Scientist: The surface this antibody Fv covers on TEM1, an AP2/ERF and B3 domain-containing transcription repressor, takes in strands, loops and an acidic stretch leading into a helix.

The target is: SSSVVLDSENGVETESRKLPSSKYKGVVPQPNGRWGAQIYEKHQRVWLGTFNEEEEAASSYDIAVRRFRGRDAVTNFKSQVDGNDAESAFLDAHSKAEIVDMLRKHTYADEFEQSRRKFVNG

The starting design is: VH: QVQLVQSGSELKKPGASVKVSCKASGYTFTDYGMHWVRQAPGQGLEWMGWIDTYTGEPTYADDFKGRFVFSLDTSVSTAYLQISSLKAEDTAVYYCARGKRRNSFFFYWGQGTLVTVSS VL: DIVMTQSPLSLPVTPGEPASISCKSSQSLLGLNPEFTPLAWYLQKPGQSPQLLIYWASKRASGVPDRFSGSGSGTDFTLKISRVEAEDVGVYYCKQRKNGNAFGQGTKLEIK

Modelled complex:
Amino acid sequence: SSSVVLDSENGVETESRKLPSSKYKGVVPQPNGRWGAQIYEKHQRVWLGTFNEEEEAASSYDIAVRRFRGRDAVTNFKSQVDGNDAESAFLDAHSKAEIVDMLRKHTYADEFEQSRRKFVNG
Amino acid sequence: QVQLVQSGSELKKPGASVKVSCKASGYTFTDYGMHWVRQAPGQGLEWMGWIDTYTGEPTYADDFKGRFVFSLDTSVSTAYLQISSLKAEDTAVYYCARGKRRNSFFFYWGQGTLVTVSS
Amino acid sequence: DIVMTQSPLSLPVTPGEPASISCKSSQSLLGLNPEFTPLAWYLQKPGQSPQLLIYWASKRASGVPDRFSGSGSGTDFTLKISRVEAEDVGVYYCKQRKNGNAFGQGTKLEIK
């Protein structure tokens, strides 16, 4: 009914506008154009981190759901992620908490790439 | 069909202000952010920042904090760039571009608005 | 800040010949899914607004001829034109979107 107005003098928002939703599973909008990723396990929300890219948040969900639910995971990008043996082995070698920590700290890509080189090269 | 139509060229003296408009059509205005890009004569493209058309909250690249102000009129699907205390080095073409959020690929651009600042 | 560095800055080409433009980022653009590498290429033809050519490092935008291809990952990216045509003249920019948006300096492609 009424437009949302930010009152900078008081520093309090009287009514905030809803942020745009995402078309990707597990992805929620965040302030300042960022995106959050989350997964539910046993009715508890597990926060996977905040990302600059909507597709990065979606990919973090895909990684988490593969670790949490194995081969039965339903991912955002299954057809475009080849599900290679190296990544499956990497996920299996780490606990759920370790994977979530890597996603939150934005270290997953580097750690997997390091492991992938060792896996492929022997 | 998505269109971004910008206001016409401006000739200003140093110290003046200018307000460039970018009118959007062909989509839901508040579903996509509006970005501003500067191109000085003979130079490359510089991202100036963006405004979240959903919340109205602007974000500026470091070099554009101060005299540059982004704003909106959602009732007419229009974004604005205002430059105050104009300097000769503000002479440039200013583009609006549509992007989903802060980090974007720019599929749609305005035609550009030349702002010339000379004494 | 992520700085994008292009080479060459000027690229004279004979029509029908291939062209290759390099773009290097000061920080890795490696992400969780290589399909979504946050790098784009834009072309600005003389007197026109920029237009998107390539997004996600290698995906052609709608209407872009298949003689244009993008490749690369991490810090090193390449735009290739397999056979340059007269209509390809202009300035080519790479741009990252991993943290904000930053353009390279541009590569001016000219017919010689």

Colleague: Every structure and binding effect here comes from computation rather than measurement. Numbering runs sequentially along each chain. Binder residues and mutations carry VH or VL, and unmarked residues are the target's.

Initially, VH Trp50 and VH Arg101 lie against Gly33, while VL Arg97 forms salt bridges with Glu53 and Glu55. VL Leu32 nestles among Ser59, Ser60, Ile63, Leu103 and Tyr108.

Scientist: What happens to affinity with VH R101N+F105R?

Colleague: Predicted affinity rises sharply, making this the baseline. VH Arg101, in CDR-H3, hydrogen-bonded to the Gln30 backbone and touched Gly33 and Trp35, yet neither new residue holds a steady contact. The pose shifts and VH Trp50 reaches Asn32, but the contacts don't explain so large a gain.

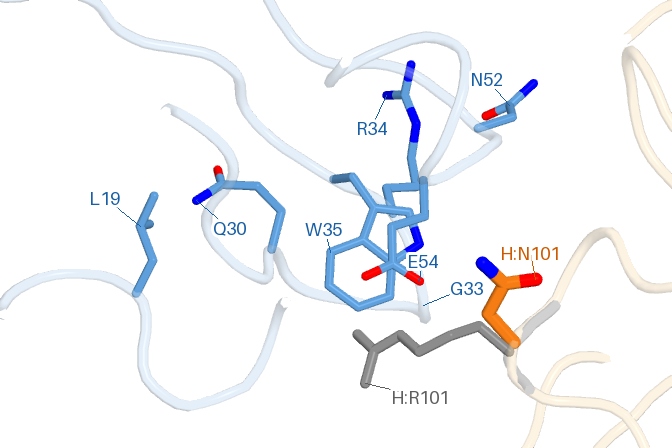
VH R101N near Gln30, Gly33 and Trp35, with the old side chain gray, the new one orange and target residues blue. Only one of the repeated predictions is pictured each time, with dashes for its possible hydrogen bonds; the description keeps to bonds found in a majority of the models.

Scientist: Does VH N101L with VL R97K+K98Q make a better binder?

Colleague: No, a far worse one is predicted, with no reliable pose. Of the three original residues, only VL Arg97 had a steady contact, its salt bridge to Glu53. Lysine keeps the charge but may not reproduce that geometry, though any of the mutations could be responsible.

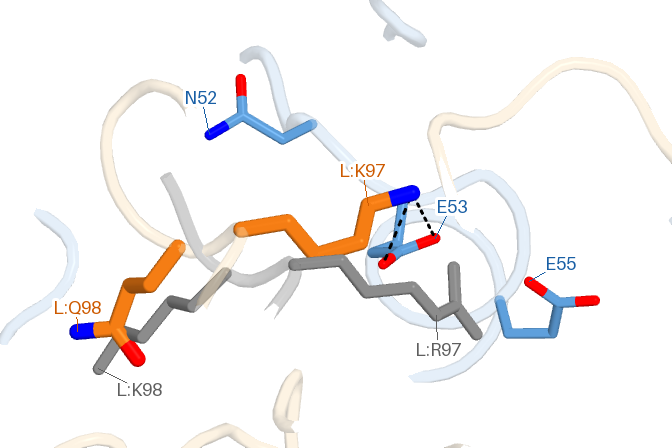
VL R97K+K98Q near Asn52, Glu53 and Glu55.

Scientist: I'm thinking about VH T30V+K100G with VL E35Q. Worth it?

Colleague: Probably, yes. A gain is predicted, and all three carry forward. In a shifted pose, the VH Val30 backbone bonds to Arg17, and VH Asp31 gains a salt bridge there plus backbone bonds to Asn32 and Gly33. VH position 100 still makes no steady contact. VL Gln35 gives up glutamate's hydrogen bond to Ser79, but shedding a negative charge may suit this acidic surface.

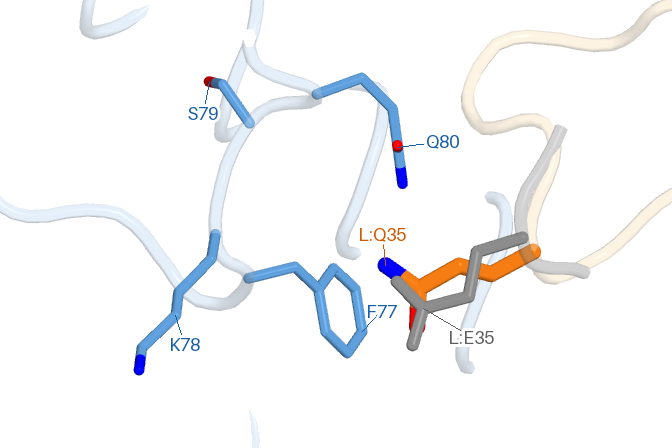
VL E35Q beside Phe77, Lys78, Ser79 and Gln80.

Scientist: How does affinity respond to VH V30T+D52N+G99S with VL R97N?

Colleague: It rises in the prediction, so this becomes the baseline. The restored VH Thr30 bonds through its backbone to Asn32 instead of Arg17. VH Asn52 rests against Asn32, where aspartate hydrogen-bonded, and VH Ser99 grazes it. VL Asn97 loses arginine's bond to Asn52, but VH Asn101 gains a backbone bond to Trp35 and VH Arg102 meets Glu53. Closer engagement around Asn32 may help, though no mutation can be singled out.

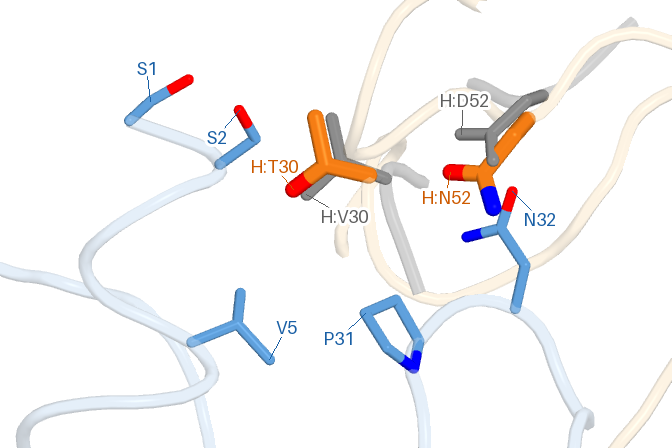
VH V30T+D52N near Pro31 and Asn32.

Scientist: Is the binder better with VH Y54N+R102N and VL W56K?

Colleague: No, it's predicted to be worse. VH position 54 still touches Pro31, but VH Asn102 trades arginine's salt bridges with Glu53, Glu54 and Glu55 for neutral contacts. VL Lys56 pairs with Glu9 and Glu55 while losing tryptophan's hydrogen bond to Glu53. The new lysine apparently doesn't make up for what is lost.

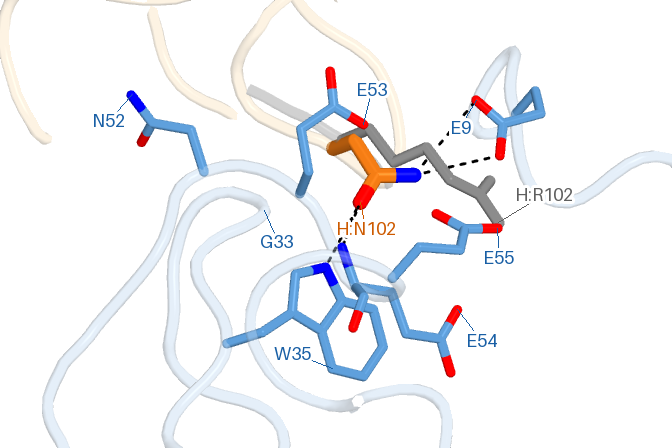
VH R102N near Trp35, Glu53, Glu54 and Glu55.

Scientist: Would VH N52E+R105L with VL G31I be worthwhile?

Colleague: Probably not, as binding is predicted to fall steeply. VH Glu52 loses the contact with Asn32, and VH Leu105 cannot keep the salt bridge that arginine makes with Glu53 in the baseline. VL Ile31 gains packing on Glu56, but a less positive binder probably suits these glutamates poorly.

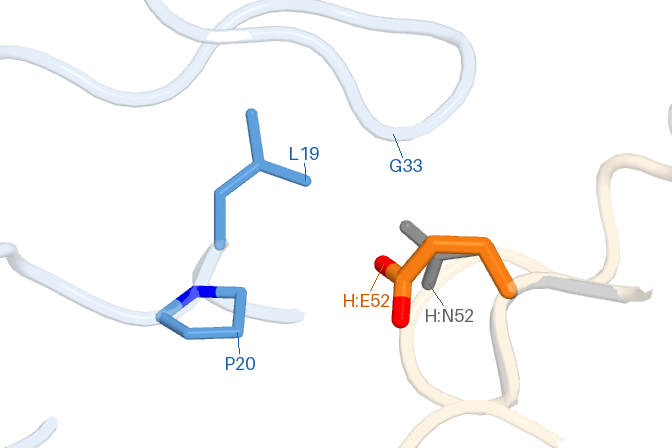
VH N52E with Leu19, Pro20 and Gly33, the old binder laid onto the new pose.

Scientist: What do VH D31Y+I51V and VL N33S do to affinity?

Colleague: Computed affinity drops a long way. VH Tyr31 reaches the Arg17 backbone but keeps only part of aspartate's bonding to Asn32. The other two positions stay marginal. The pose shifts, and VH Ser104 and VL Trp56 lose contacts with Glu53, perhaps to accommodate the bulky ring.

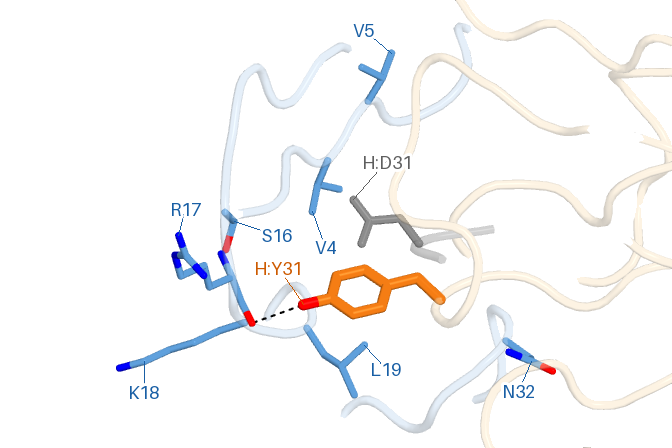
VH D31Y near Arg17 and Asn32.

Scientist: Does VH D31T+R105K improve the binder?

Colleague: No, weaker binding is expected. VH Thr31 keeps the backbone bonds to Asn32, and VH Lys105 keeps the salt bridge to Glu53. VH Arg102 loses its bridge to Glu54, but the contacts don't reveal which mutation is responsible.

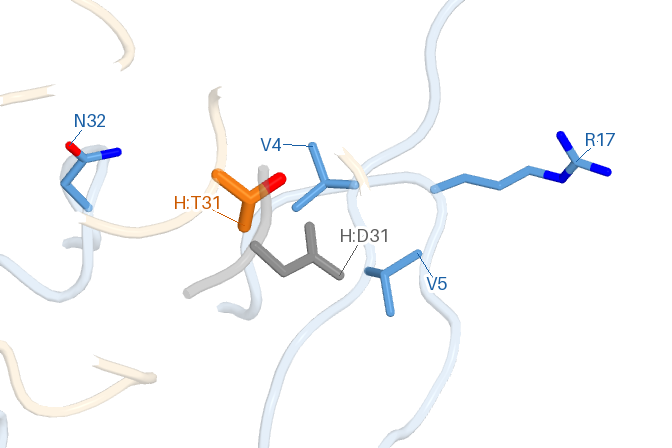
VH D31T near Arg17 and Asn32.

Scientist: Is VH Y32F with VL L32T worth trying?

Colleague: Probably not. A large loss is predicted, and the pose becomes uncertain. VH Tyr32 only brushed Asn32, whereas VL Leu32, in CDR-L1, filled the patch around Ile63, Leu103 and Tyr108. Smaller, more polar threonine would plausibly cover those hydrophobic side chains less well.

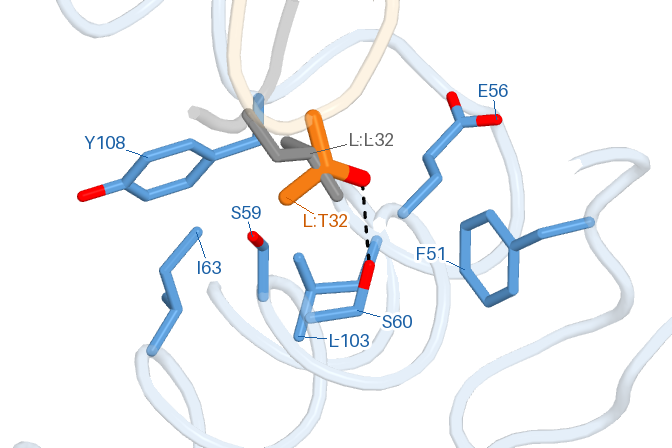
VL L32T facing Ser59, Ser60, Ile63, Leu103 and Tyr108.

Scientist: Where does affinity go with VH I51P+T53L?

Colleague: Sharply down, in the prediction. VH position 51 only skims Asn32 either way, but VH Leu53 loses threonine's hydrogen bonds to it. VH Thr30 and VH Asp31 lose theirs too. Leucine has no hydroxyl, and proline may distort CDR-H2, so either could unravel this network.

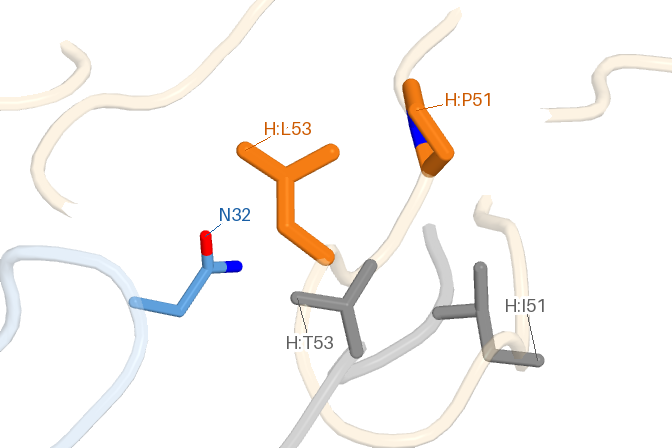
VH I51P+T53L beside Asn32.

Scientist: Do we get a better binder from VH D31S+G33S+S99E+N103S?

Colleague: No, the modelled binder is much worse. VH Ser31 makes backbone bonds to Asn32 and Gly33, while VH Ser33 and VH Glu99 newly engage Arg34. But the pose shifts, and VH Ser103 retains none of asparagine's bonds to Gly33 and Asn52. Losing that CDR-H3 anchor may outweigh the additions.

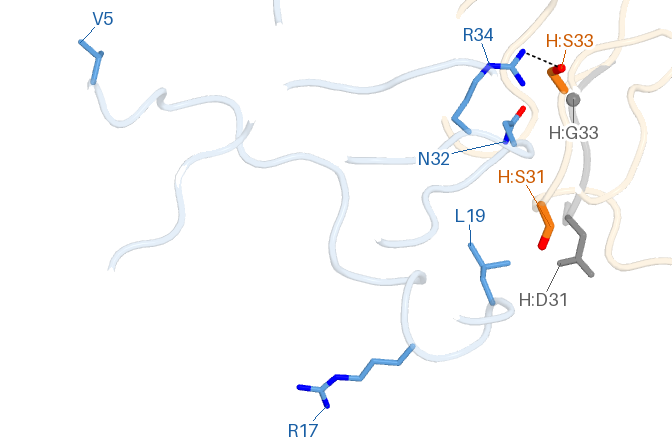
VH D31S+G33S near Asn32 and Arg34.

Scientist: I'm considering VH N52D with VL G31S. Worth it?

Colleague: Probably not, since predicted binding falls. VL position 31 still just grazes Ala109. VH Asp52 loses the contact with Asn32, as glutamate did, and VH Asp31 loses a bond there. That suggests a neutral amide suits this spot better than an acid.

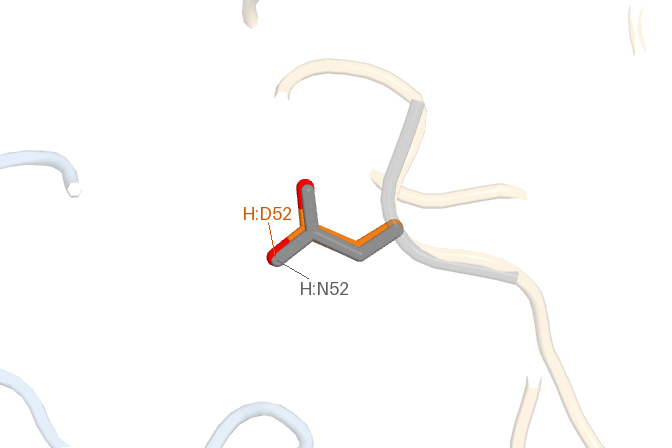
VH N52D, the old binder laid onto the new pose, with no target residue close enough to draw.

Scientist: What happens to affinity with VH Y32N+N103D and VL N33Q?

Colleague: The computed drop is large, and no dependable pose emerges. VH Tyr32 and VL Asn33 were peripheral, but VH Asn103 bonded to Gly33 and Asn52. Aspartate there would remove a side-chain hydrogen-bond donor and put negative charge near Glu53, a possible cause.

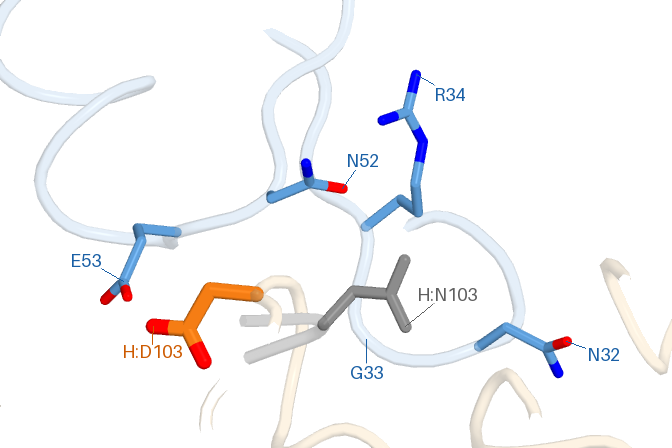
VH N103D near Gly33, Asn52 and Glu53, the variant laid onto the baseline's pose.

Scientist: Does VH D31Y+G33H with VL F36Q make it bind better?

Colleague: No, far worse by prediction, and without a trustworthy pose. Two rings in CDR-H1 might crowd Asn32, which VH Asp31 bonded to and VH Gly33 brushed. Glutamine also removes the aromatic face that VL Phe36 laid against Glu55 and Phe77.

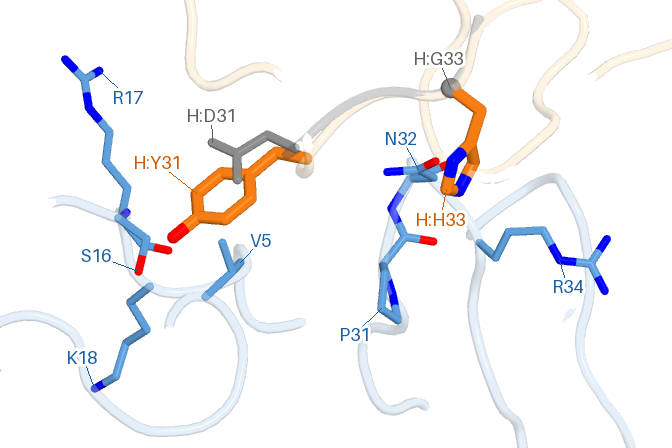
VH D31Y+G33H near Arg17, Asn32 and Arg34, the variant laid onto the baseline's pose.

Scientist: And VH G100H with VL W56F, is that worth having?

Colleague: Probably not, with a steep fall expected. VL Phe56 touches Glu53 and Glu55 but lacks the indole NH that can bond to Glu53. VH His100 loses glycine's light contact with Asn32 and Gly33. The pose shifts and VH Asn101 releases Trp35, perhaps because CDR-H3 fits best without a side chain at VH position 100.

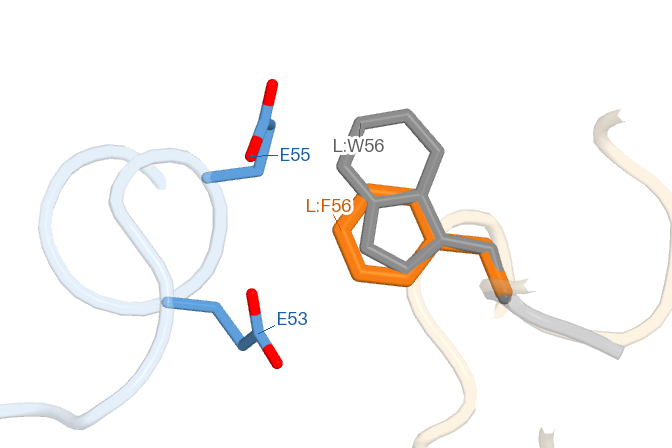
VL W56F beside Glu53 and Glu55.

Scientist: Which design comes out best overall?

Colleague: The baseline from the fourth step, which has a confidently modelled interface and is predicted to bind far better than the start. It carries VH D52N+G99S+K100G+R101N+F105R and VL E35Q+R97N.

Its sequence is: VH: QVQLVQSGSELKKPGASVKVSCKASGYTFTDYGMHWVRQAPGQGLEWMGWINTYTGEPTYADDFKGRFVFSLDTSVSTAYLQISSLKAEDTAVYYCARSGNRNSRFFYWGQGTLVTVSS VL: DIVMTQSPLSLPVTPGEPASISCKSSQSLLGLNPQFTPLAWYLQKPGQSPQLLIYWASKRASGVPDRFSGSGSGTDFTLKISRVEAEDVGVYYCKQNKNGNAFGQGTKLEIK

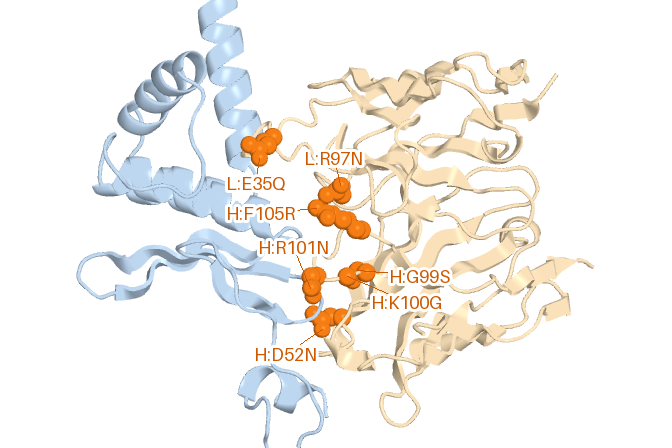
The whole final complex, with the target pale blue, the binder pale orange and side chains that differ from the start as orange spheres.

Scientist: So what does this target want from a binder?

Colleague: The predictions favor compact polar residues around Asn32, namely VH Thr30, VH Asp31, VH Asn52 and VH Thr53, with VH Trp50 packing alongside. In CDR-H3, they favor glycine at VH position 100, followed by VH Asn101 and VH Asn103 bonding to Trp35, Gly33 and Asn52.

The run from Glu53 to Glu55 suits positive charge from VH Arg102 and VH Arg105, supported by hydrogen-bond donors at VH Ser104 and VL Trp56. VL Lys98 pairs with Asp110, while VL Leu32 and VL Phe36 supply hydrophobic packing.

Since mutations came in groups, individual effects remain inferences. Still, the predictions argue against bulky additions near Asn32, acids at VH positions 52 or 103, replacing those arginines, and polar substitutes for the hydrophobic VL anchors.